Engineer: The target is a TPM domain-containing protein from Candidatus Marinimicrobia.

Target sequence: MAHEMFGREDLDDIRFAIKSFERRTSGEIVVSFNKSSAGQPYKTARRIFTKNSLHRTAERNATLIVLFPDEKKFAVIGDEGIHTKVPQNFWDEVVAEMATQFQKGKMAEGLIGGINRLGEVLAQYFPHREDDKNELGDEIRFGDDSESKE

Starting minibinder: MRRREIRIFGYLYEARILSAASNDDDPDIIEIYFELLSPNGSLRVVLAIRKRTNRRLYAIFLYEWDR

Folding the sequences together gives this model.
């Protein structure tokens, strides 16, 4: 699915944006590309969110972006920990910015912009917590490139 | 179809409530479907609430970019 829509350079840029997100915040992000919502985009997005255990972060701060490019729809799920901290119109603005780029056929740019905007804001409220000034210790990182191949 | 001011995560929005339904997987979760009315147009949103505690859970923001 994703490789049919994006060139190799675009996929690398998206992966870089996801990695940058994960380095800046304790929040997790998953990006999913789906051919069809089967007429139930809300249920499809919920299923993906649960299947990836995104509701199980300690701070309830995971985000899912699901694209249905053939249907020209996308969904964003934010967990409860995010909603009480971000500005009132945060989701409206992120969604509108992504949609503007998608309307121009700029799918990779819209997705990268959304990921970067989410990371910028979430870093203020949920900074990445690997910084331990008194120890040269192992960092435990949880997170994958959220682009699924299966 | 009535516009209402609705509070989402502590913030007040002008919204239109479309429907409500229990979550298929957890009947203690009710999902409220509404349309946010904002300067950027309208955005379709699901807000999930735990019935027993009235706690707000996840939200789903859905947008269709070809209008």
């Amino acid at each position: 699915m994703a490789h049919e829509m994006f060139g190799r350079e675009d996929l690398d840029d998206i992966r870089f944006a996801i990695k940058s997100f994960e380095r800046r915040t304790s929040g997790e992000i998953v990006v999913s590309f789906n051919k069809s919502s089967a007429g139930q985009p809300y249920k499809t997005a919920r299923r993906i969110f649960t299947k990836n255990s995104l509701h199980r972060t300690a701070e309830r701060n995971a985000t899912l972006i699901v694209l249905f490019p053939d249907e020209k729809k996308f969904a964003v799920i934010g967990d409860e920990g995010i909603h009480t901290k971000v500005p009132q119109n945060f989701w409206d603005e992120v969604v509108a910015e992504m949609a503007t780029q998608f309307q121009k056929g700029k799918m990779a740019e819209g997705l990268i912009g959304g990921i970067n905007r989410l990371g910028e804001v979430l870093a203020q409220y949920f900074p990445h917590r690997e910084d331990d000034k008194n120890e040269l210790g192992d960092e435990i990182r949880f997170g994958d490139d959220s682009e699924s191949k299966e | 179809m009535r516009r209402r001011e609705i509070r989402i995560f502590g913030y007040l929005y002008e919204a239109r409530i479309l429907s409500a339904a229990s979550n298929d997987d957890d009947p203690d979760i009710i999902e409220i479907y509404f349309e946010l009315l904002s300067p950027n147009g309208s955005l379709r949103v699901v807000l999930a609430i735990r019935k027993r505690t009235n706690r707000r859970l996840y939200a789903i923001f859905l947008y269709e970019w070809d209008r």

All structures and binding outcomes here are computational predictions, not assay results.

Is the effect of F9H, L43Y and E64D on affinity positive, negative, or null?

Analyst: Negative, in the prediction. Binder Tyr43 gains a hydrogen bond to target Asp92, and Asp64 a salt bridge to target Lys73. But position 9 leaves target His83, and binder Leu57 loses its backbone bond to target Glu80, which may outweigh those gains.

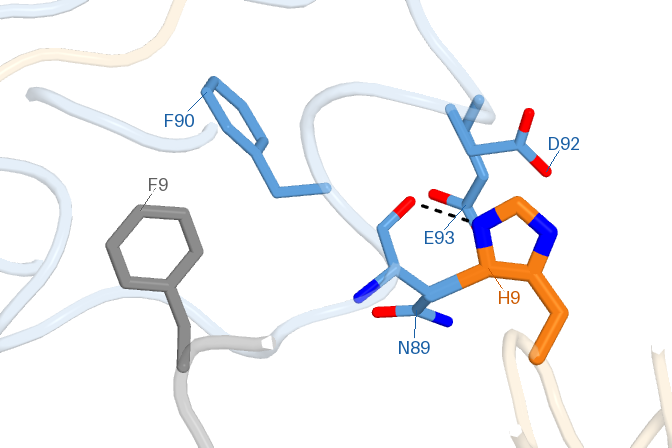
F9H near target Asn89 and Asp92, with the old binder overlaid on the new pose (old side chain gray, new orange, target blue). In every panel, a dashed line is a polar contact in that particular model; the text counts only contacts that most of the models share.

Engineer: Could R44W and R56E cost the binder some grip?

Analyst: Yes, the modelled grip loosens. Tryptophan, like arginine, only grazes target Tyr42. Position 56 loses its light contact with target Glu80, perhaps through charge repulsion, and the neighboring backbone bond goes too.

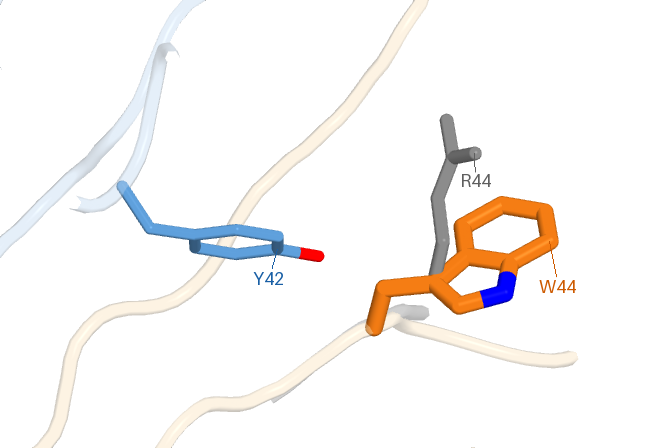
R44W beside target Tyr42.

Engineer: Is R44G with Y58M a downgrade from the parent sequence?

Analyst: Yes, a steep predicted downgrade, with no reliable placement. Binder Tyr58 rests against target Arg46 in the parent. Removing that ring may matter, as may putting flexible glycine in a strand.

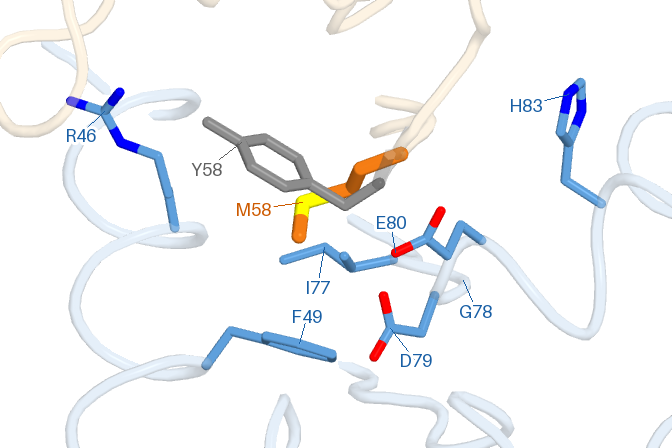
Y58M near target Arg46, Phe49 and Ile77.

Engineer: Do N40L, R44P and Y58L leave binding intact?

Analyst: No, predicted binding suffers and the pose is uncertain. Leucine cannot reproduce the side-chain hydrogen bond from binder Asn40 to target Asp92, proline may disrupt its strand, and the ring at 58 is again missing.

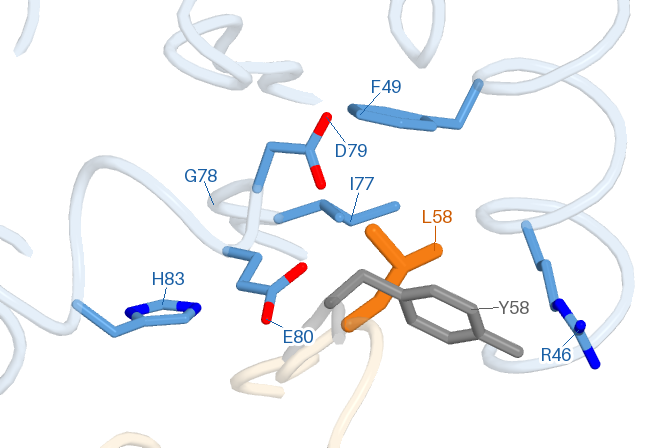
Y58L near target Arg46, Phe49 and Ile77.

Engineer: What do D24Y, Y33F and E64I do to binding?

Analyst: Negative, strongly so in the prediction, with no dependable pose. In the parent, these positions meet target Lys43, Tyr42 and Lys73, respectively. Removing two acids beside lysines plausibly spoils the charge match.

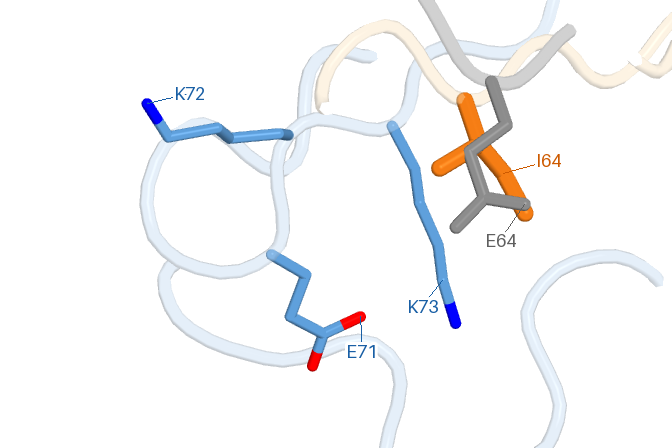
E64I near target Lys72 and Lys73.

Engineer: True or false: Y11L, E31V and S38T strengthen binding.

Analyst: False; computed binding gets far weaker, and the placement is unresolved. Valine cannot keep binder Glu31's salt bridge to target Arg46. The other mutations may disturb packing against target Gln88 and a hydrogen bond to target Asp92.

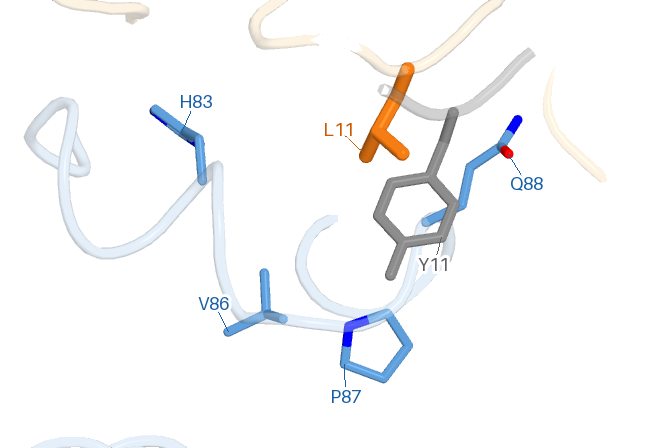
Y11L near target Pro87 and Gln88.

Engineer: Are N40R, L57F and D66F positive, negative, or null for affinity?

Analyst: Sharply negative in the model, with no trustworthy pose to explain why. Phenylalanine cannot replace binder Asp66's salt bridge to target Lys72, and the larger residues at 40 and 57 might disturb bonds to target Asp92 and Glu80.

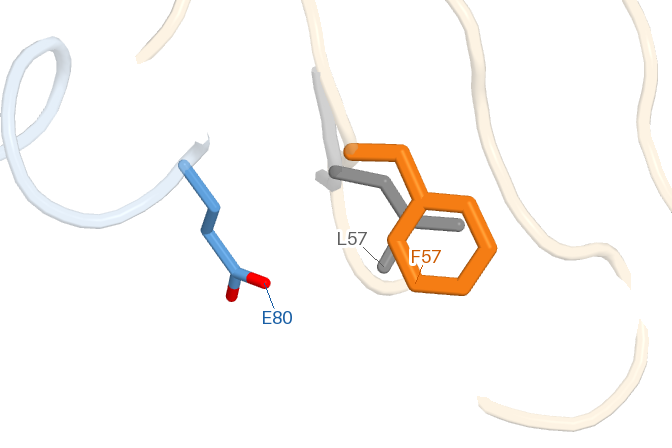
L57F beside target Glu80.

Engineer: Could R56V, L62Q and E64I loosen the grip?

Analyst: Yes, the predicted grip loosens greatly, leaving no clear binding arrangement. Binder Leu62 normally nestles against target Pro41, Tyr42 and Ala75, a nonpolar patch that probably suits glutamine poorly. The acid beside target Lys73 also disappears.

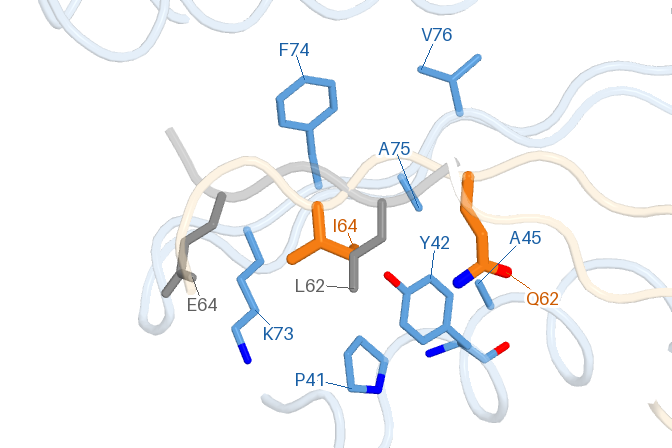
L62Q and E64I near target Pro41, Tyr42, Lys73 and Ala75.

Engineer: Should Y11H with Y63K be considered a downgrade?

Analyst: No, a large predicted upgrade, and it becomes the parent sequence. Binder His11 keeps tyrosine's contact with target Gln88, adds target Pro87, and hydrogen-bonds to that loop's backbone at Val86 and Gln88. Binder Lys63 preserves the backbone bond to target Phe74 and the packing against target Phe74, Val95 and Ala99, presumably through its hydrocarbon stem. Binder Asn23 and Asp25 also engage target Arg46. Neither mutation can take the credit alone.

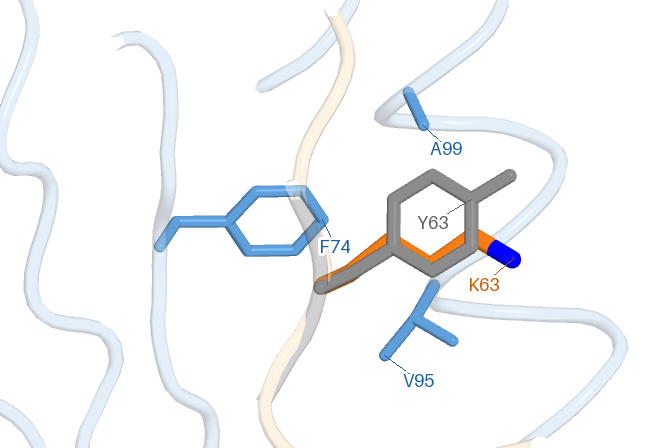
Y63K near target Phe74, Val95 and Ala99.

Engineer: Do H11M, L57A and L62M leave binding intact?

Analyst: No, they impair modelled binding. Binder Met62 keeps leucine's partners, but Met11 only brushes target Gln88. Losing histidine's hydrogen bonds to that loop is a likely contributor.

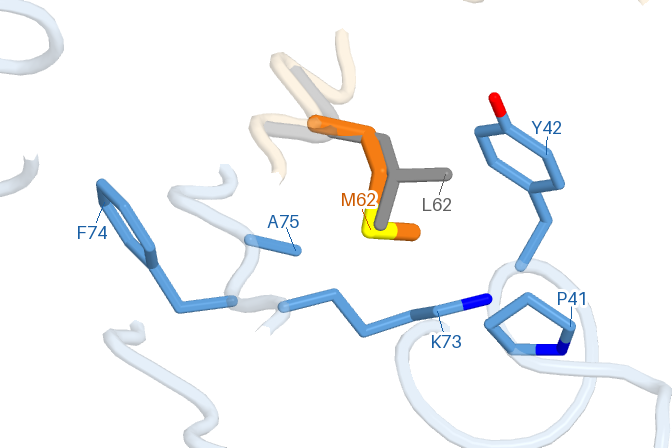
L62M near target Pro41, Tyr42 and Ala75.

Engineer: What's the effect of D25E and N40H?

Analyst: Neutral, by prediction, so the parent stays. Binder Glu25 keeps the salt bridge to target Arg46 but trades target Arg47 for a hydrogen bond to Thr50. Binder His40 keeps a side-chain bond to target Asp92, loses the backbone one, and reaches target Glu93.

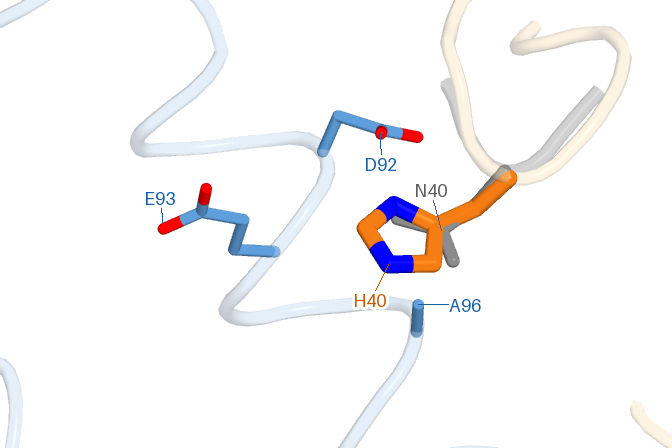
N40H near target Asp92, Glu93 and Ala96.

Engineer: True or false: R55Q, F61K and W65K strengthen binding.

Analyst: False; expected binding drops steeply, and no pose is convincing. In the parent, binder Phe61 lies against target His83 and Trp91, while binder Trp65 fills a pocket including target Phe74, Phe102 and Met107. Lysines probably fit these sites badly, and glutamine cannot form a salt bridge with target Glu80.

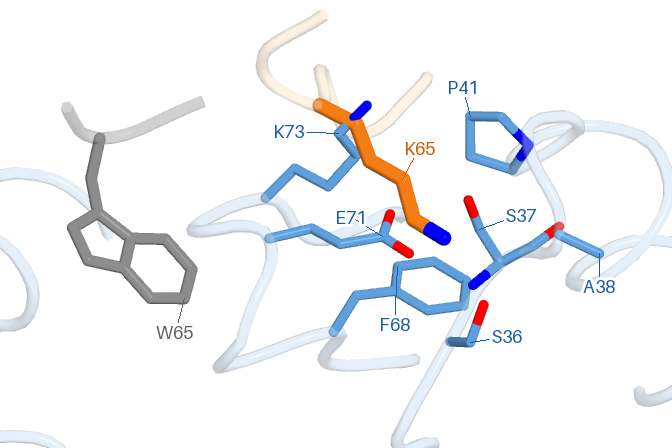
W65K overlaid on the earlier design's pose, near target Phe68, Glu71 and Lys73.

Engineer: Is the effect of Y13F, S38D and P39V positive, negative, or null?

Analyst: Negative, as computed. Position 13 still touches target Gln88, and position 39 shifts from target Asn89 to Asp92. Binder Asp38 loses serine's hydrogen bond to that aspartate, possibly because the acids repel.

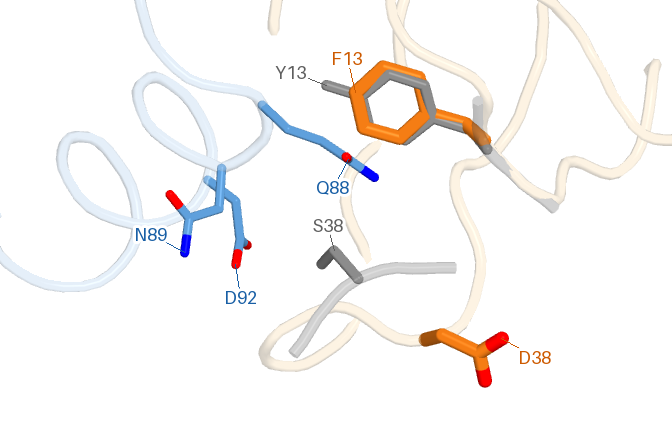
Y13F and S38D near target Gln88, Asn89 and Asp92.

Engineer: Could N40H, I60V and F61Y cost some grip?

Analyst: No, the predicted grip tightens, and this becomes the parent sequence. Binder Tyr61 retains the ring packing and the backbone bond to target Val76, while adding a hydrogen bond to target His83. The smaller Val60 leaves target Arg46 but holds target Tyr42 and Ile77, and binder Glu31 now bonds to that tyrosine. Binder His40 again reaches target Glu93. Since N40H also appears in a neutral step, the strand mutations may matter more, though neither is isolated.

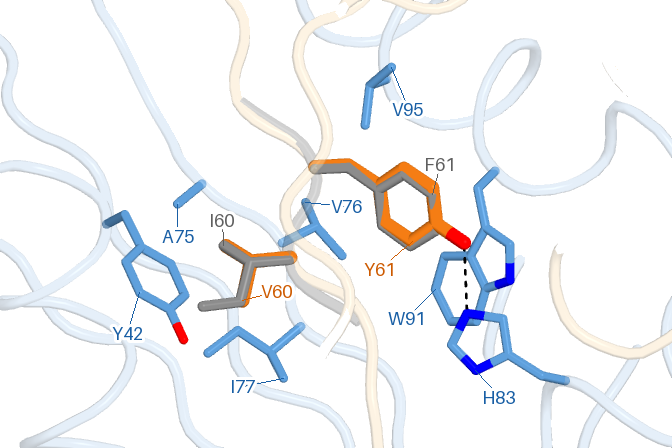
F61Y and I60V near target Tyr42, Ile77, His83 and Trp91.

Engineer: Is the L12M, R55P and Y61M variant a downgrade?

Analyst: Yes, a severe one in the model. Binder Pro55 gives up the salt bridge to target Glu80 and may distort the strand. Binder Met61 still contacts target His83 and Trp91, but without tyrosine's side-chain hydrogen bond.

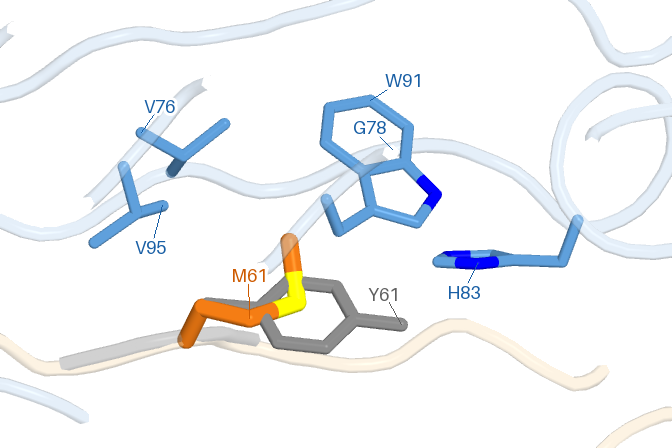
Y61M near target Val76, His83 and Trp91.

Engineer: Do L12F and D25E leave binding intact?

Analyst: Yes, predicted binding is essentially untouched, and the parent stays. Position 12 bonds to target Gln88 through its backbone, which phenylalanine preserves. Binder Asp24 loses its salt bridge to target Lys43, and position 25 those to target Arg46 and Arg47, so the contacts don't explain this tolerance.

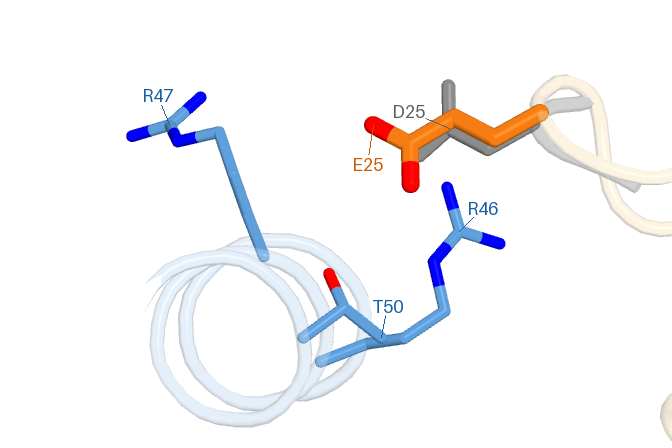
D25E near target Arg46, Arg47 and Thr50.

Engineer: What's the effect of L12H and L57H?

Analyst: Negative, the prediction says. The backbone bonds to target Gln88 and Glu80 persist, and position 57 still hydrogen-bonds to target Arg60. The contacts offer no clear cause.

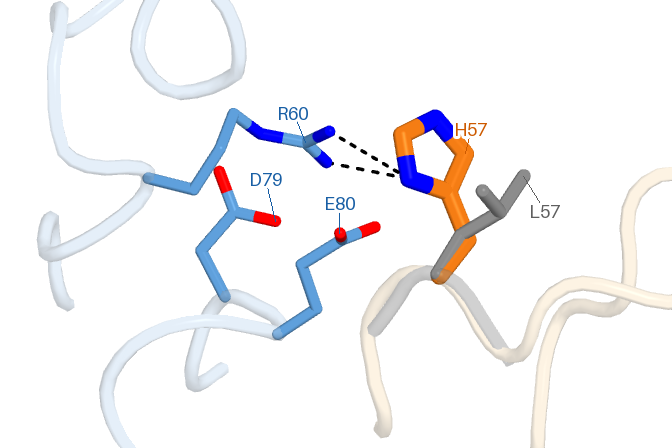
L57H near target Arg60, Asp79 and Glu80.

Engineer: True or false: F9T, A59F and W65S strengthen binding.

Analyst: False; modelled binding gets much weaker, with no reliable placement. Serine cannot fill the pocket that binder Trp65 occupies, threonine removes a ring lying against target Glu80 and His83, and phenylalanine may crowd the backbone pairing with target Gly78.

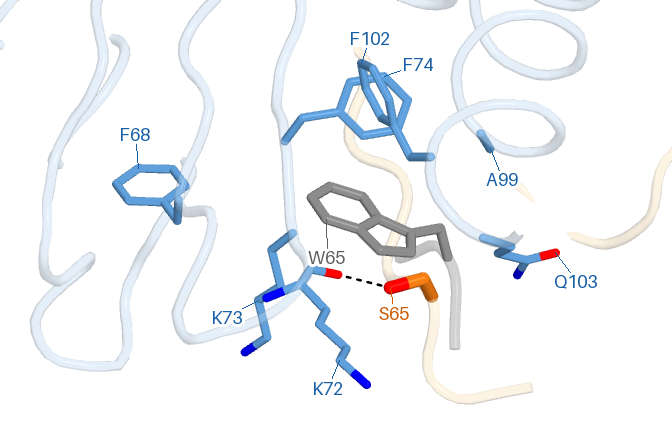
W65S near target Phe74, Ala99 and Phe102.

Engineer: Is the effect of N23Y, E31S and V60W on affinity positive, negative, or null?

Analyst: Strongly negative in the prediction, so the parent sequence stays. Binder Trp60 adds contacts with target Pro41 and Ala75, but binder Ser31 loses glutamate's bonds to target Tyr42 and Arg46. Binder Tyr23 still touches target Arg46, yet the binder's neighboring aspartates lose salt bridges. Extra packing apparently cannot compensate.

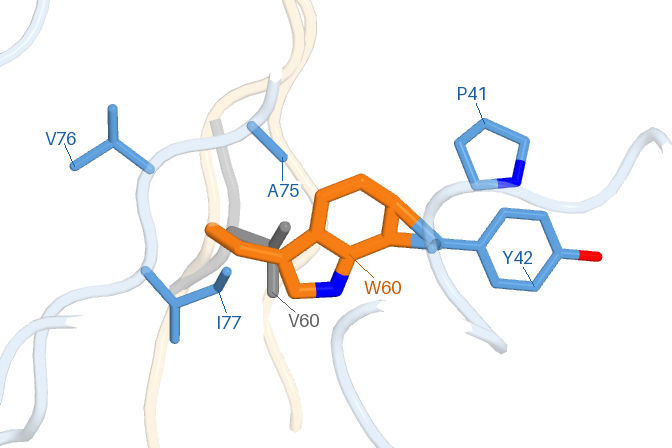
V60W near target Pro41, Tyr42, Ala75 and Ile77.

Engineer: Which design comes out best overall?

Analyst: The one carrying Y11H, N40H, I60V, F61Y and Y63K, predicted to bind far better than the start, with a confidently modelled interface.

Final sequence: MRRREIRIFGHLYEARILSAASNDDDPDIIEIYFELLSPHGSLRVVLAIRKRTNRRLYAVYLKEWDR

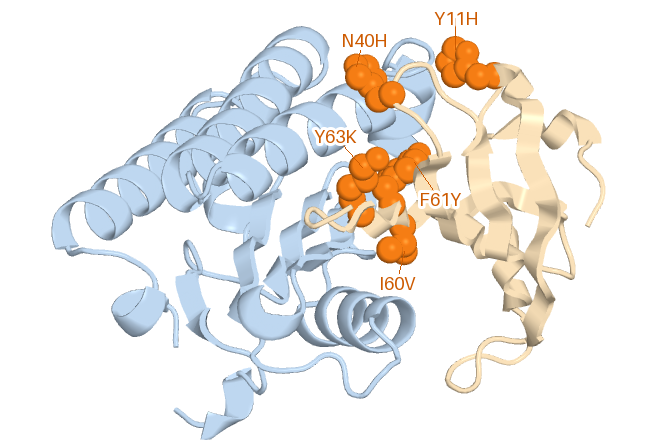
The final complex, target pale blue and binder pale orange, with side chains that differ from the start as orange spheres.

Engineer: What does this target want from a binder?

Analyst: The predictions favor a binder strand whose positions 59, 61 and 63 pair with the backbone of target Gly78, Val76 and Phe74. Along it they favor modest nonpolar side chains at 60 and 62 and a hydrogen-bonding ring at 61, followed by tryptophan at 65. Around it, they favor histidine at 11 for the target's Val86 to Gln88 loop, hydrogen-bond donors at 38 and 40 for target Asp92, glutamate at 31 for target Tyr42 and Arg46, and arginine at 55 for target Glu80. They disfavor acids facing target acids, proline or glycine substitutions in strands, and removal of the aromatic anchors. Because every step combines mutations, these individual preferences remain inferences.